Interviewer: The target is a DUF4258 domain-containing protein from Candidatus Methanoperedens nitroreducens: MDFDCSQHAEMKLKERKISKSEAEDIIKNPESVFLDIETGNLVAVGERKSRPGHRLIIVYSSGERIKLITVIDTSRMEIIKMREKRGRWVRIK

The starting binder is an antibody Fv: VH: EVQLQESGPSLVKPSQTLSLTCSVTGDSSTVVLINWIRKFPGNKLEYMGYIFLDIPPIYNPSLESRISITRDTSKNQYYLQLNSVTTEDTATYFCARRDVLTLEIYWGQGTTLTVSS VL: QAVVTQESALTTSPGETVTLTCRSSTGAITDGTNVNWVQEKPDHLFTGLIGGTSNRIPGVPARFSGSLIGDKAALTITGAQTEDEAIYFCALFYSGTYVFGGGTKLTVL

In silico complex, binder last:
């Protein structure tokens, strides 16, 4: 799996001390995947193994390569549930 | 190989409803987004809208009052309806199928519609 | 309403590197913006080249690349070939749908 990061994603990974391998692992085996219909990007959600009770939300695109756009570390599942309930995030997996 | 073919009338009178069909063959993907695009005389493209899974279709706001995109999953066909057409709706109409997981996109060959009395 | 602007025409030669640009009236195109590049050849032959601003669609030749240059999106053809003569459109994702630019006619002489 070829994996690139935007400059914004590089900054967020450093700020949250999230390794690229953590993000890659979640993209490979996510709890859920959505299409964000406002941006056209994919969203993978998965448990952050290094911080129990936390999830990573990974915004990416997947063409010839996987391009990481941004990451969010959250312990609040309401954010995920609300985006899906409002129809912005359409579940794929 | 995925193939898309648009079909419908080549001539429609003003005030009538345009109805077009996009037939998709060879598609094994389950997570596809079907776009409708038109190309005007003068080579301008306009994105019209899309249908994706079970969500309500998303339309270009400029067309929202006149457009309907629907599908028949058993036939793998997608439909465009445009009400109250005028001569400004004369264009070549395309459907395009995007695999949202891979970004692969296939365009149909287009079908030309003339709106004339 | 967003207006997306592209060069109307560019001329290059085989083997040269050429860059096409795409600008939005609503502001800078940024890392999170979803930009698509599409090639049109004669007889309405449309081919998707780039999605997600810089992600090459599978099967597209490696000479095509997408990027951001300043506040614009760019399509670069490194080592243009005669078969690259075509019209190139960018499409910017805006307010839930795409807005197309006017297209750039690329001539390869």
């Amino acid at each position: 799996m070829d994996f690139d990061c935007s400059q914004h994603a590089e900054m967020k990974l450093k700020e949250r001390k999230i390794s690229k391998s953590e993000a890659e692992d979640i993209i490979k085996n996510p709890e859920s995947v959505f299409l964000d219909i406002e941006t056209g990007n994919l969203v993978a959600v998965g448990e952050r193994k290094s911080r129990p009770g936390h999830r990573l939300i990974i915004v990416y695109s997947s063409g010839e390569r996987i391009k990481l756009i941004t990451v969010i570390d959250t312990s609040r599942m309401e954010i995920i549930k609300m985006r899906e309930k409002r129809g912005r995030w359409v579940r794929i997996k | 190989e995925v193939q898309l073919q648009e079909s419908g009338p080549s001539l429609v009178k003003p005030s009538q409803t345009l109805s077009l069909t996009c037939s998709v063959t060879g598609d094994s993907s389950t997570v596809v987004l079907i776009n409708w695009i038109r190309k005007f005389p003068g080579n301008k493209l306009e994105y019209m809208g899309y249908i994706f899974l079970d969500i309500p279709p998303i339309y270009n706001p400029s067309l929202e009052s006149r457009i309907s995109i629907t599908r028949d999953t058993s036939k793998n066909q997608y439909y465009l309806q445009l009400n109250s057409v005028t001569t400004e709706d004369t264009a070549t109409y395309f459907c395009a199928r995007r695999d949202v997981l891979t970004l692969e996109i296939y365009w149909g060959q287009g079908t030309t519609l003339t709106v004339s009395s | 309403q967003a207006v997306v602007t592209q060069e109307s025409a560019l001329t290059t030669s085989p083997g040269e590197t050429v860059t096409l640009t795409c600008r939005s009236s609503t502001g800078a195109i940024t890392d999170g913006t979803n930009v698509n590049w599409v090639q049109e050849k004669p007889d309405h032959l449309f081919t998707g080249l780039i999605g997600g601003t810089s992600n090459r669609i599978p099967g597209v030749p490696a000479r095509f690349s997408g990027s951001l240059i300043g506040d614009k999106a760019a399509l670069t053809i490194t080592g243009a070939q005669t078969e690259d003569e075509a019209i190139y459109f960018c499409a910017l994702f805006y307010s839930g749908t795409y807005v197309f630019g006017g297209g750039t006619k690329l001539t390869v002489l």

How does it sit?

Designer: Every structure and outcome here is a computer prediction, not a measurement. Numbering runs sequentially along the heavy chain (HC) and light chain (LC). HC V31, F52, I55 and L101 cover a hydrophobic patch made of target L35, I37, L42, V90 and I92. LC F93 rests on the target's I37–T39 loop, while HC L103 and LC N55, R56 and P58 meet its S62–R65 loop.

Interviewer: What does LC R56I do? The arginine forms a salt bridge and a backbone hydrogen bond with target E64.

Designer: The mutant ranks about the same and is not kept. The backbone bond survives without the salt bridge, so the charge pair seems dispensable.

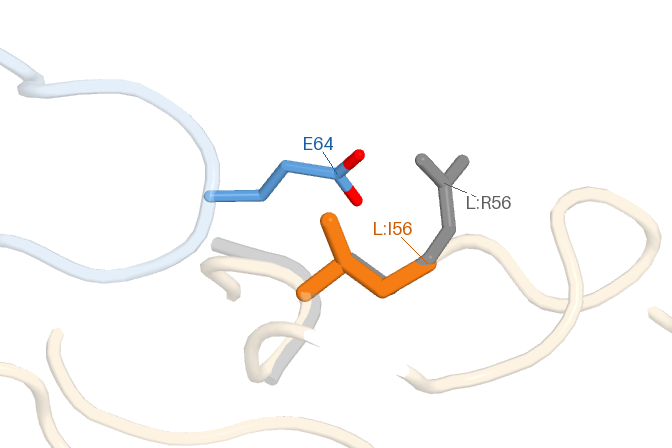
LC R56I beside target E64, with the old side chain gray, the new one orange and the target blue. Each close-up shows one of several predicted models, with close polar atoms joined by dashes; the text counts only contacts that most of the models share.

Interviewer: And HC V100M, L101I and T102Q with LC D31L? HC L101 touches target L42 and I92 and bonds to S62, HC V100 and T102 only graze the target, and LC D31 meets target S6.

Designer: Predicted affinity falls sharply, and no reliable pose emerges. Reshaping three consecutive CDR-H3 residues may disturb that loop, but no single replacement can be blamed.

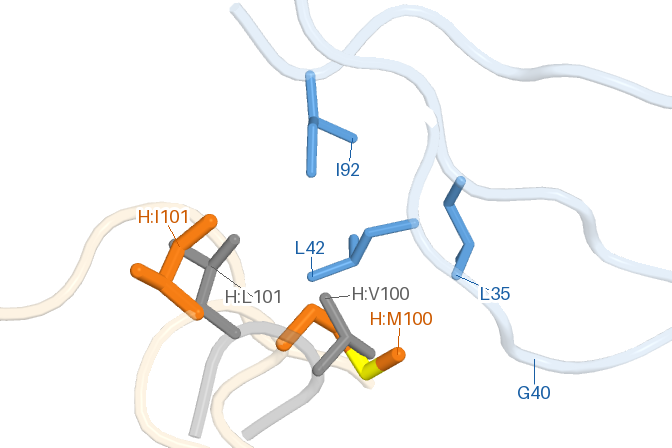
HC L101I and V100M with target L35, G40, L42 and I92.

Interviewer: What about HC L53F with LC G52D? The leucine brushes target V90 and R91, the glycine target K67.

Designer: This ranks far worse, and its placement is uncertain. Both replacements add bulk close to the target, perhaps where there is no room.

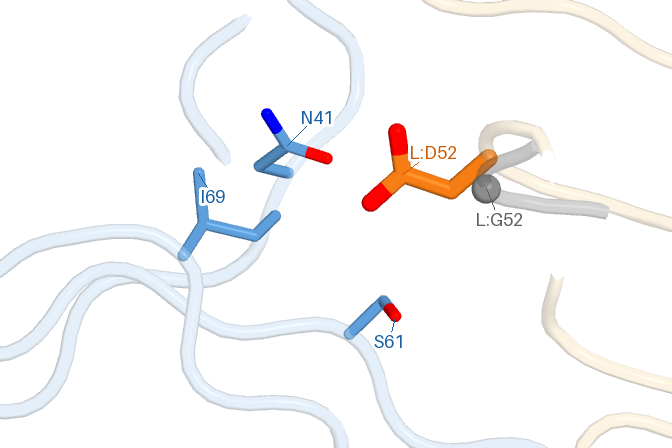
LC G52D, overlaid on the earlier pose, near target N41, S61 and I69.

Interviewer: Suppose HC L53F comes with HC V31P, HC I55V and LC G96I. HC V31 contacts target I92, HC I55 contacts target I37 and V90, and LC G96 skims target I37 and E38.

Designer: It underperforms badly in silico, with no trustworthy pose. Proline and the loss of glycine could both strain the loops. HC L53F is shared with the previous mutant but never appears alone, so the starting design stays.

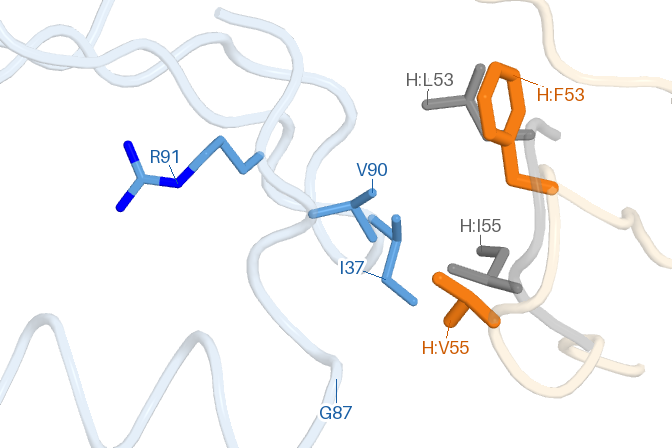
HC I55V and L53F with target I37, G87, V90 and R91.

Interviewer: How about HC L33F and L101V with LC T33S and S95R? HC L33 just reaches target L35, HC L101 lies against target L42 and I92, and neither LC residue has a steady contact.

Designer: Predicted affinity rises, making this the best design so far. HC F33 and V100 now press against target L35. HC V101 loses the hydrophobic contacts but keeps its backbone bond to target S62, and the new LC residues make no steady contact. Better coverage of target L35 is a plausible reason, though the four share the credit.

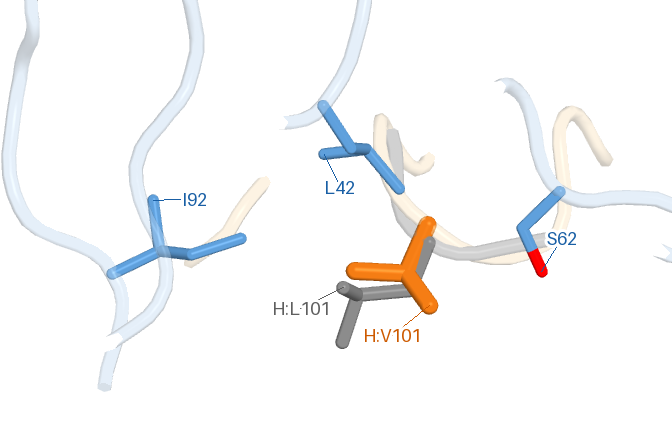
HC L101V with target L42, S62 and I92.

Interviewer: From there, what of HC I34V with LC Y98W? Neither old residue steadily touches the target.

Designer: The mutant is predicted to bind much more weakly and is dropped. The new residues also stay clear, yet contacts shift: LC N55 and P58 leave target G63, and N55 trades its bond to target E64 for one to S62. The effect is presumably indirect.

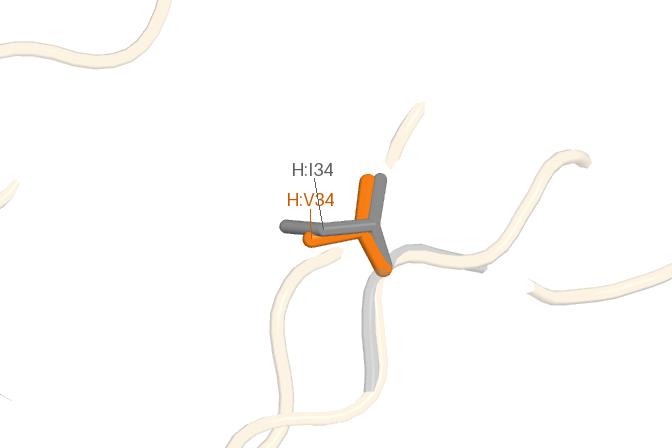
HC I34V, with no target residue close enough to draw.

Interviewer: And HC I34V with HC Y50S, where the tyrosine grazes target I37?

Designer: That ranks better and is carried forward. Neither new residue contacts the target, but HC F33 and I58 close onto target I37, and HC V101 gains a backbone bond with target G63, while LC N55 loses some contacts. Removing the ring may let its neighbors approach. Since HC I34V is tolerated here, LC Y98W is the likelier cause of the previous drop.

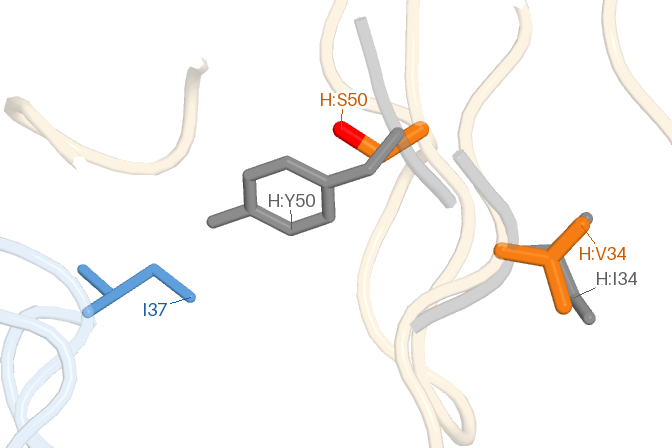
HC Y50S and I34V with target I37.

Interviewer: What happens with LC N55Y and F93R? The asparagine bonds to target E64's backbone, and the phenylalanine now lies along target I37 through G40.

Designer: It ranks worse and is set aside. LC Y55 leans on target G63 and E64 without that bond. LC R93 bonds to target I37's backbone but lies only against T39, and the backbone pairing of LC R95 and G96 with that loop is rearranged. A flexible, charged side chain probably covers it less well than a flat ring.

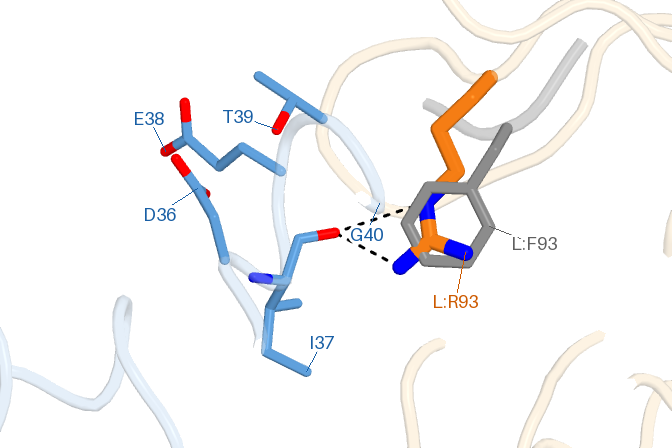
LC F93R with target D36 through G40.

Interviewer: What about HC I105V, at a position with no steady target contact?

Designer: Predicted affinity is essentially unchanged. Valine makes no contact either, and isoleucine stays.

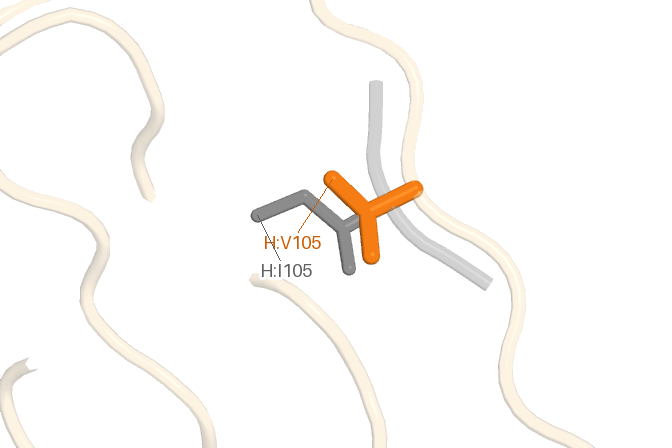
HC I105V, with no target residue near enough to show.

Interviewer: And LC G96L? The glycine pairs backbone to backbone with target I37.

Designer: This underperforms in silico, so glycine remains. Leucine keeps the bond and touches target I37, but HC F33 loses target L35 and I37, and HC F52 loses target I92. The added side chain seems to push the HC aromatics off their patch.

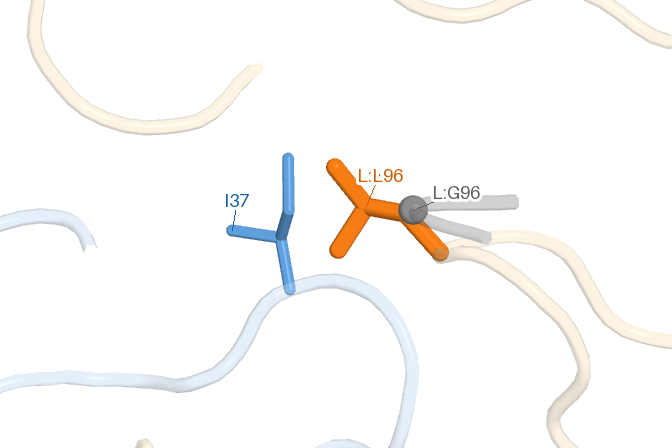
LC G96L beside target I37.

Interviewer: Take HC V31A and V101F with LC V35L and R95S. HC V31 touches target I92, and HC V101 bonds to target S62 and G63. LC V35 has no steady contact, while LC R95 now has a salt bridge and backbone bond with target E38.

Designer: Predicted affinity falls, and none is kept. HC F101 retains its bonds and reaches target V33, L42 and I92, but HC A31 scarcely meets target I92, and LC S95 loses both links to target E38. Those losses may outweigh the gain.

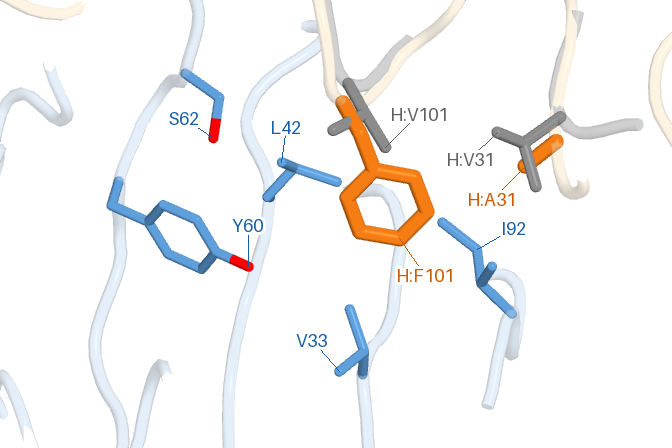
HC V101F and V31A with target V33, L42, Y60, S62 and I92.

Interviewer: How does LC G32P with F93Q fare? The glycine's backbone bonds to target N41, and the ring spans target I37 through G40.

Designer: It ranks far worse and is discarded. LC P32 keeps the bond and touches target T39, but LC Q93 contacts only T39. HC F33 also leaves target I37, and LC D31 and R95 lose their backbone bonds to target K67 and E38. Losing the ring may again loosen the interface, though proline could contribute.

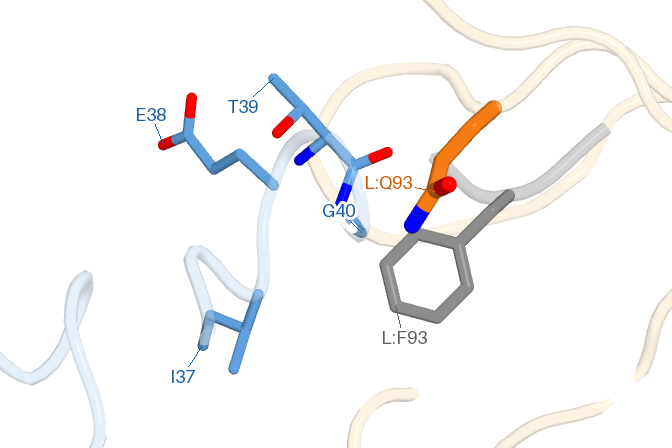
LC F93Q with target I37 through G40.

Interviewer: What about HC R98Y? The arginine lightly brushes target G40.

Designer: It is predicted to bind more tightly and becomes the best design so far. The contacts don't explain why: tyrosine has no steady target contact, and LC N34 loses its bonds to target T39 and N41. Perhaps a neutral ring supports CDR-H3 better than a charge.

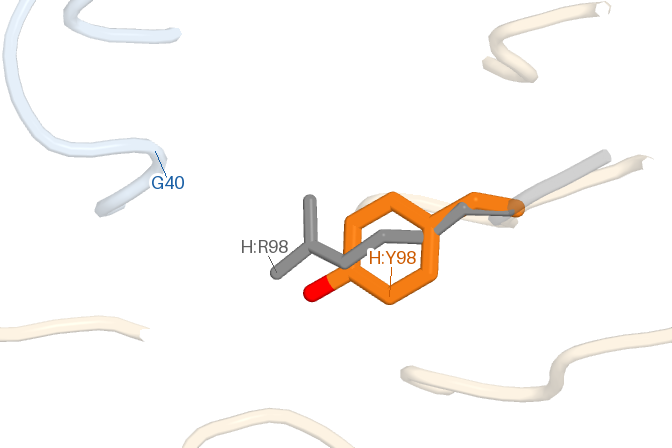
HC R98Y near target G40.

Interviewer: Does HC I105V, still away from the target, matter on this background?

Designer: The ranking holds level, so it is not adopted. Valine stays out of contact, and LC N34 regains both bonds, suggesting they count for little.

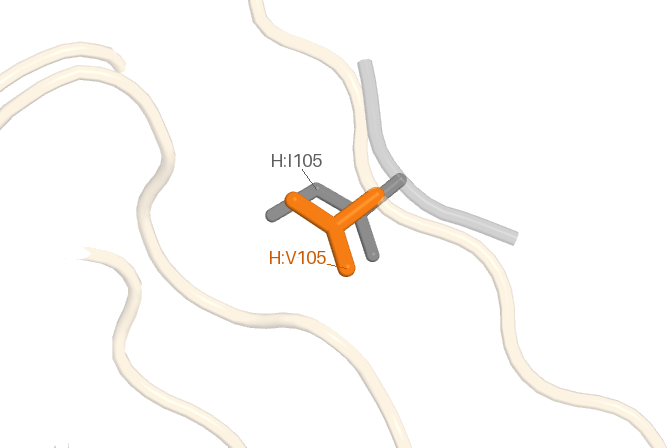
HC I105V, with no target residue in drawing range.

Interviewer: And HC L103F with LC G32A? The leucine rests against target S62 and G63, and the glycine bonds to target N41.

Designer: The pair ranks worse and is not retained. Both keep those contacts and LC N34's bonds return, but LC N55 loses its bond to target E64. Extra bulk at either position may nudge the fit.

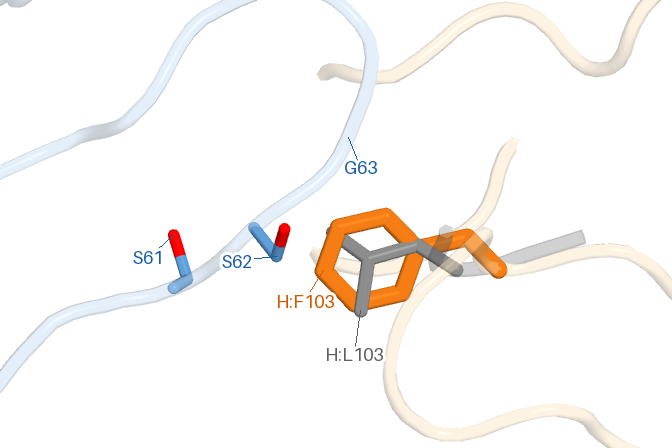
HC L103F with target S61, S62 and G63.

Interviewer: What of HC F33Y and V101D with LC D31E and F93W? HC F33 covers target L35 and I37, and HC V101 bonds to target S62 and G63. LC D31 bonds to target K67, and LC F93 lines the target's I37–G40 stretch.

Designer: Predicted affinity falls steeply, leaving no dependable pose. A hydroxyl and a carboxylate beside the hydrophobic patch could be costly, as could the larger ring, but their effects can't be separated.

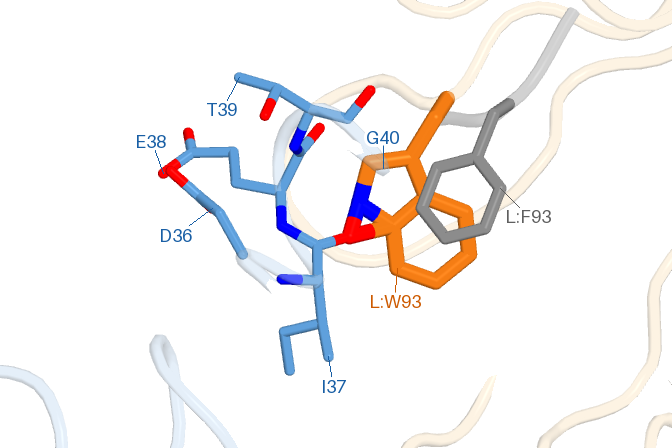
LC F93W with target D36 through G40.

Interviewer: Which design is best overall?

Designer: The one carrying HC L33F, I34V, Y50S, R98Y and L101V with LC T33S and S95R. It ranks far better than the start and has a confidently modelled interface: VH: EVQLQESGPSLVKPSQTLSLTCSVTGDSSTVVFVNWIRKFPGNKLEYMGSIFLDIPPIYNPSLESRISITRDTSKNQYYLQLNSVTTEDTATYFCARYDVVTLEIYWGQGTTLTVSS VL: QAVVTQESALTTSPGETVTLTCRSSTGAITDGSNVNWVQEKPDHLFTGLIGGTSNRIPGVPARFSGSLIGDKAALTITGAQTEDEAIYFCALFYRGTYVFGGGTKLTVL

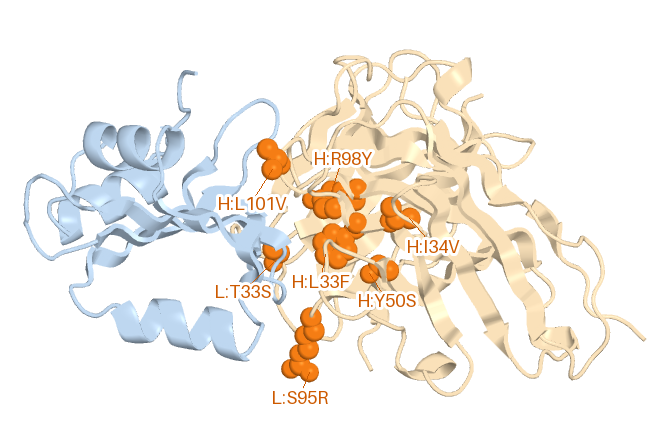
The final complex, target pale blue and binder pale orange, with side chains that differ from the start as orange spheres.

Interviewer: So what does this target want?

Designer: The predictions favor hydrophobic cover for target L35, I37, V90 and I92, from phenylalanines at HC 33 and 52 and aliphatic residues at HC 31, 55, 58 and 100. They also favor a small residue at HC 50 and tyrosine at HC 98. Along target I37 through G40, they favor phenylalanine at LC 93, with LC R95 and G96 pairing through their backbones. HC V101, HC L103 and LC N55 hold the target's S62–E64 loop, while LC D31 and G32 bond to target K67 and N41.

Avoid bulk at LC 96, even if it adds a contact. With less certainty, since those replacements came in groups, avoid swapping LC F93 or enlarging LC G32 and Y98.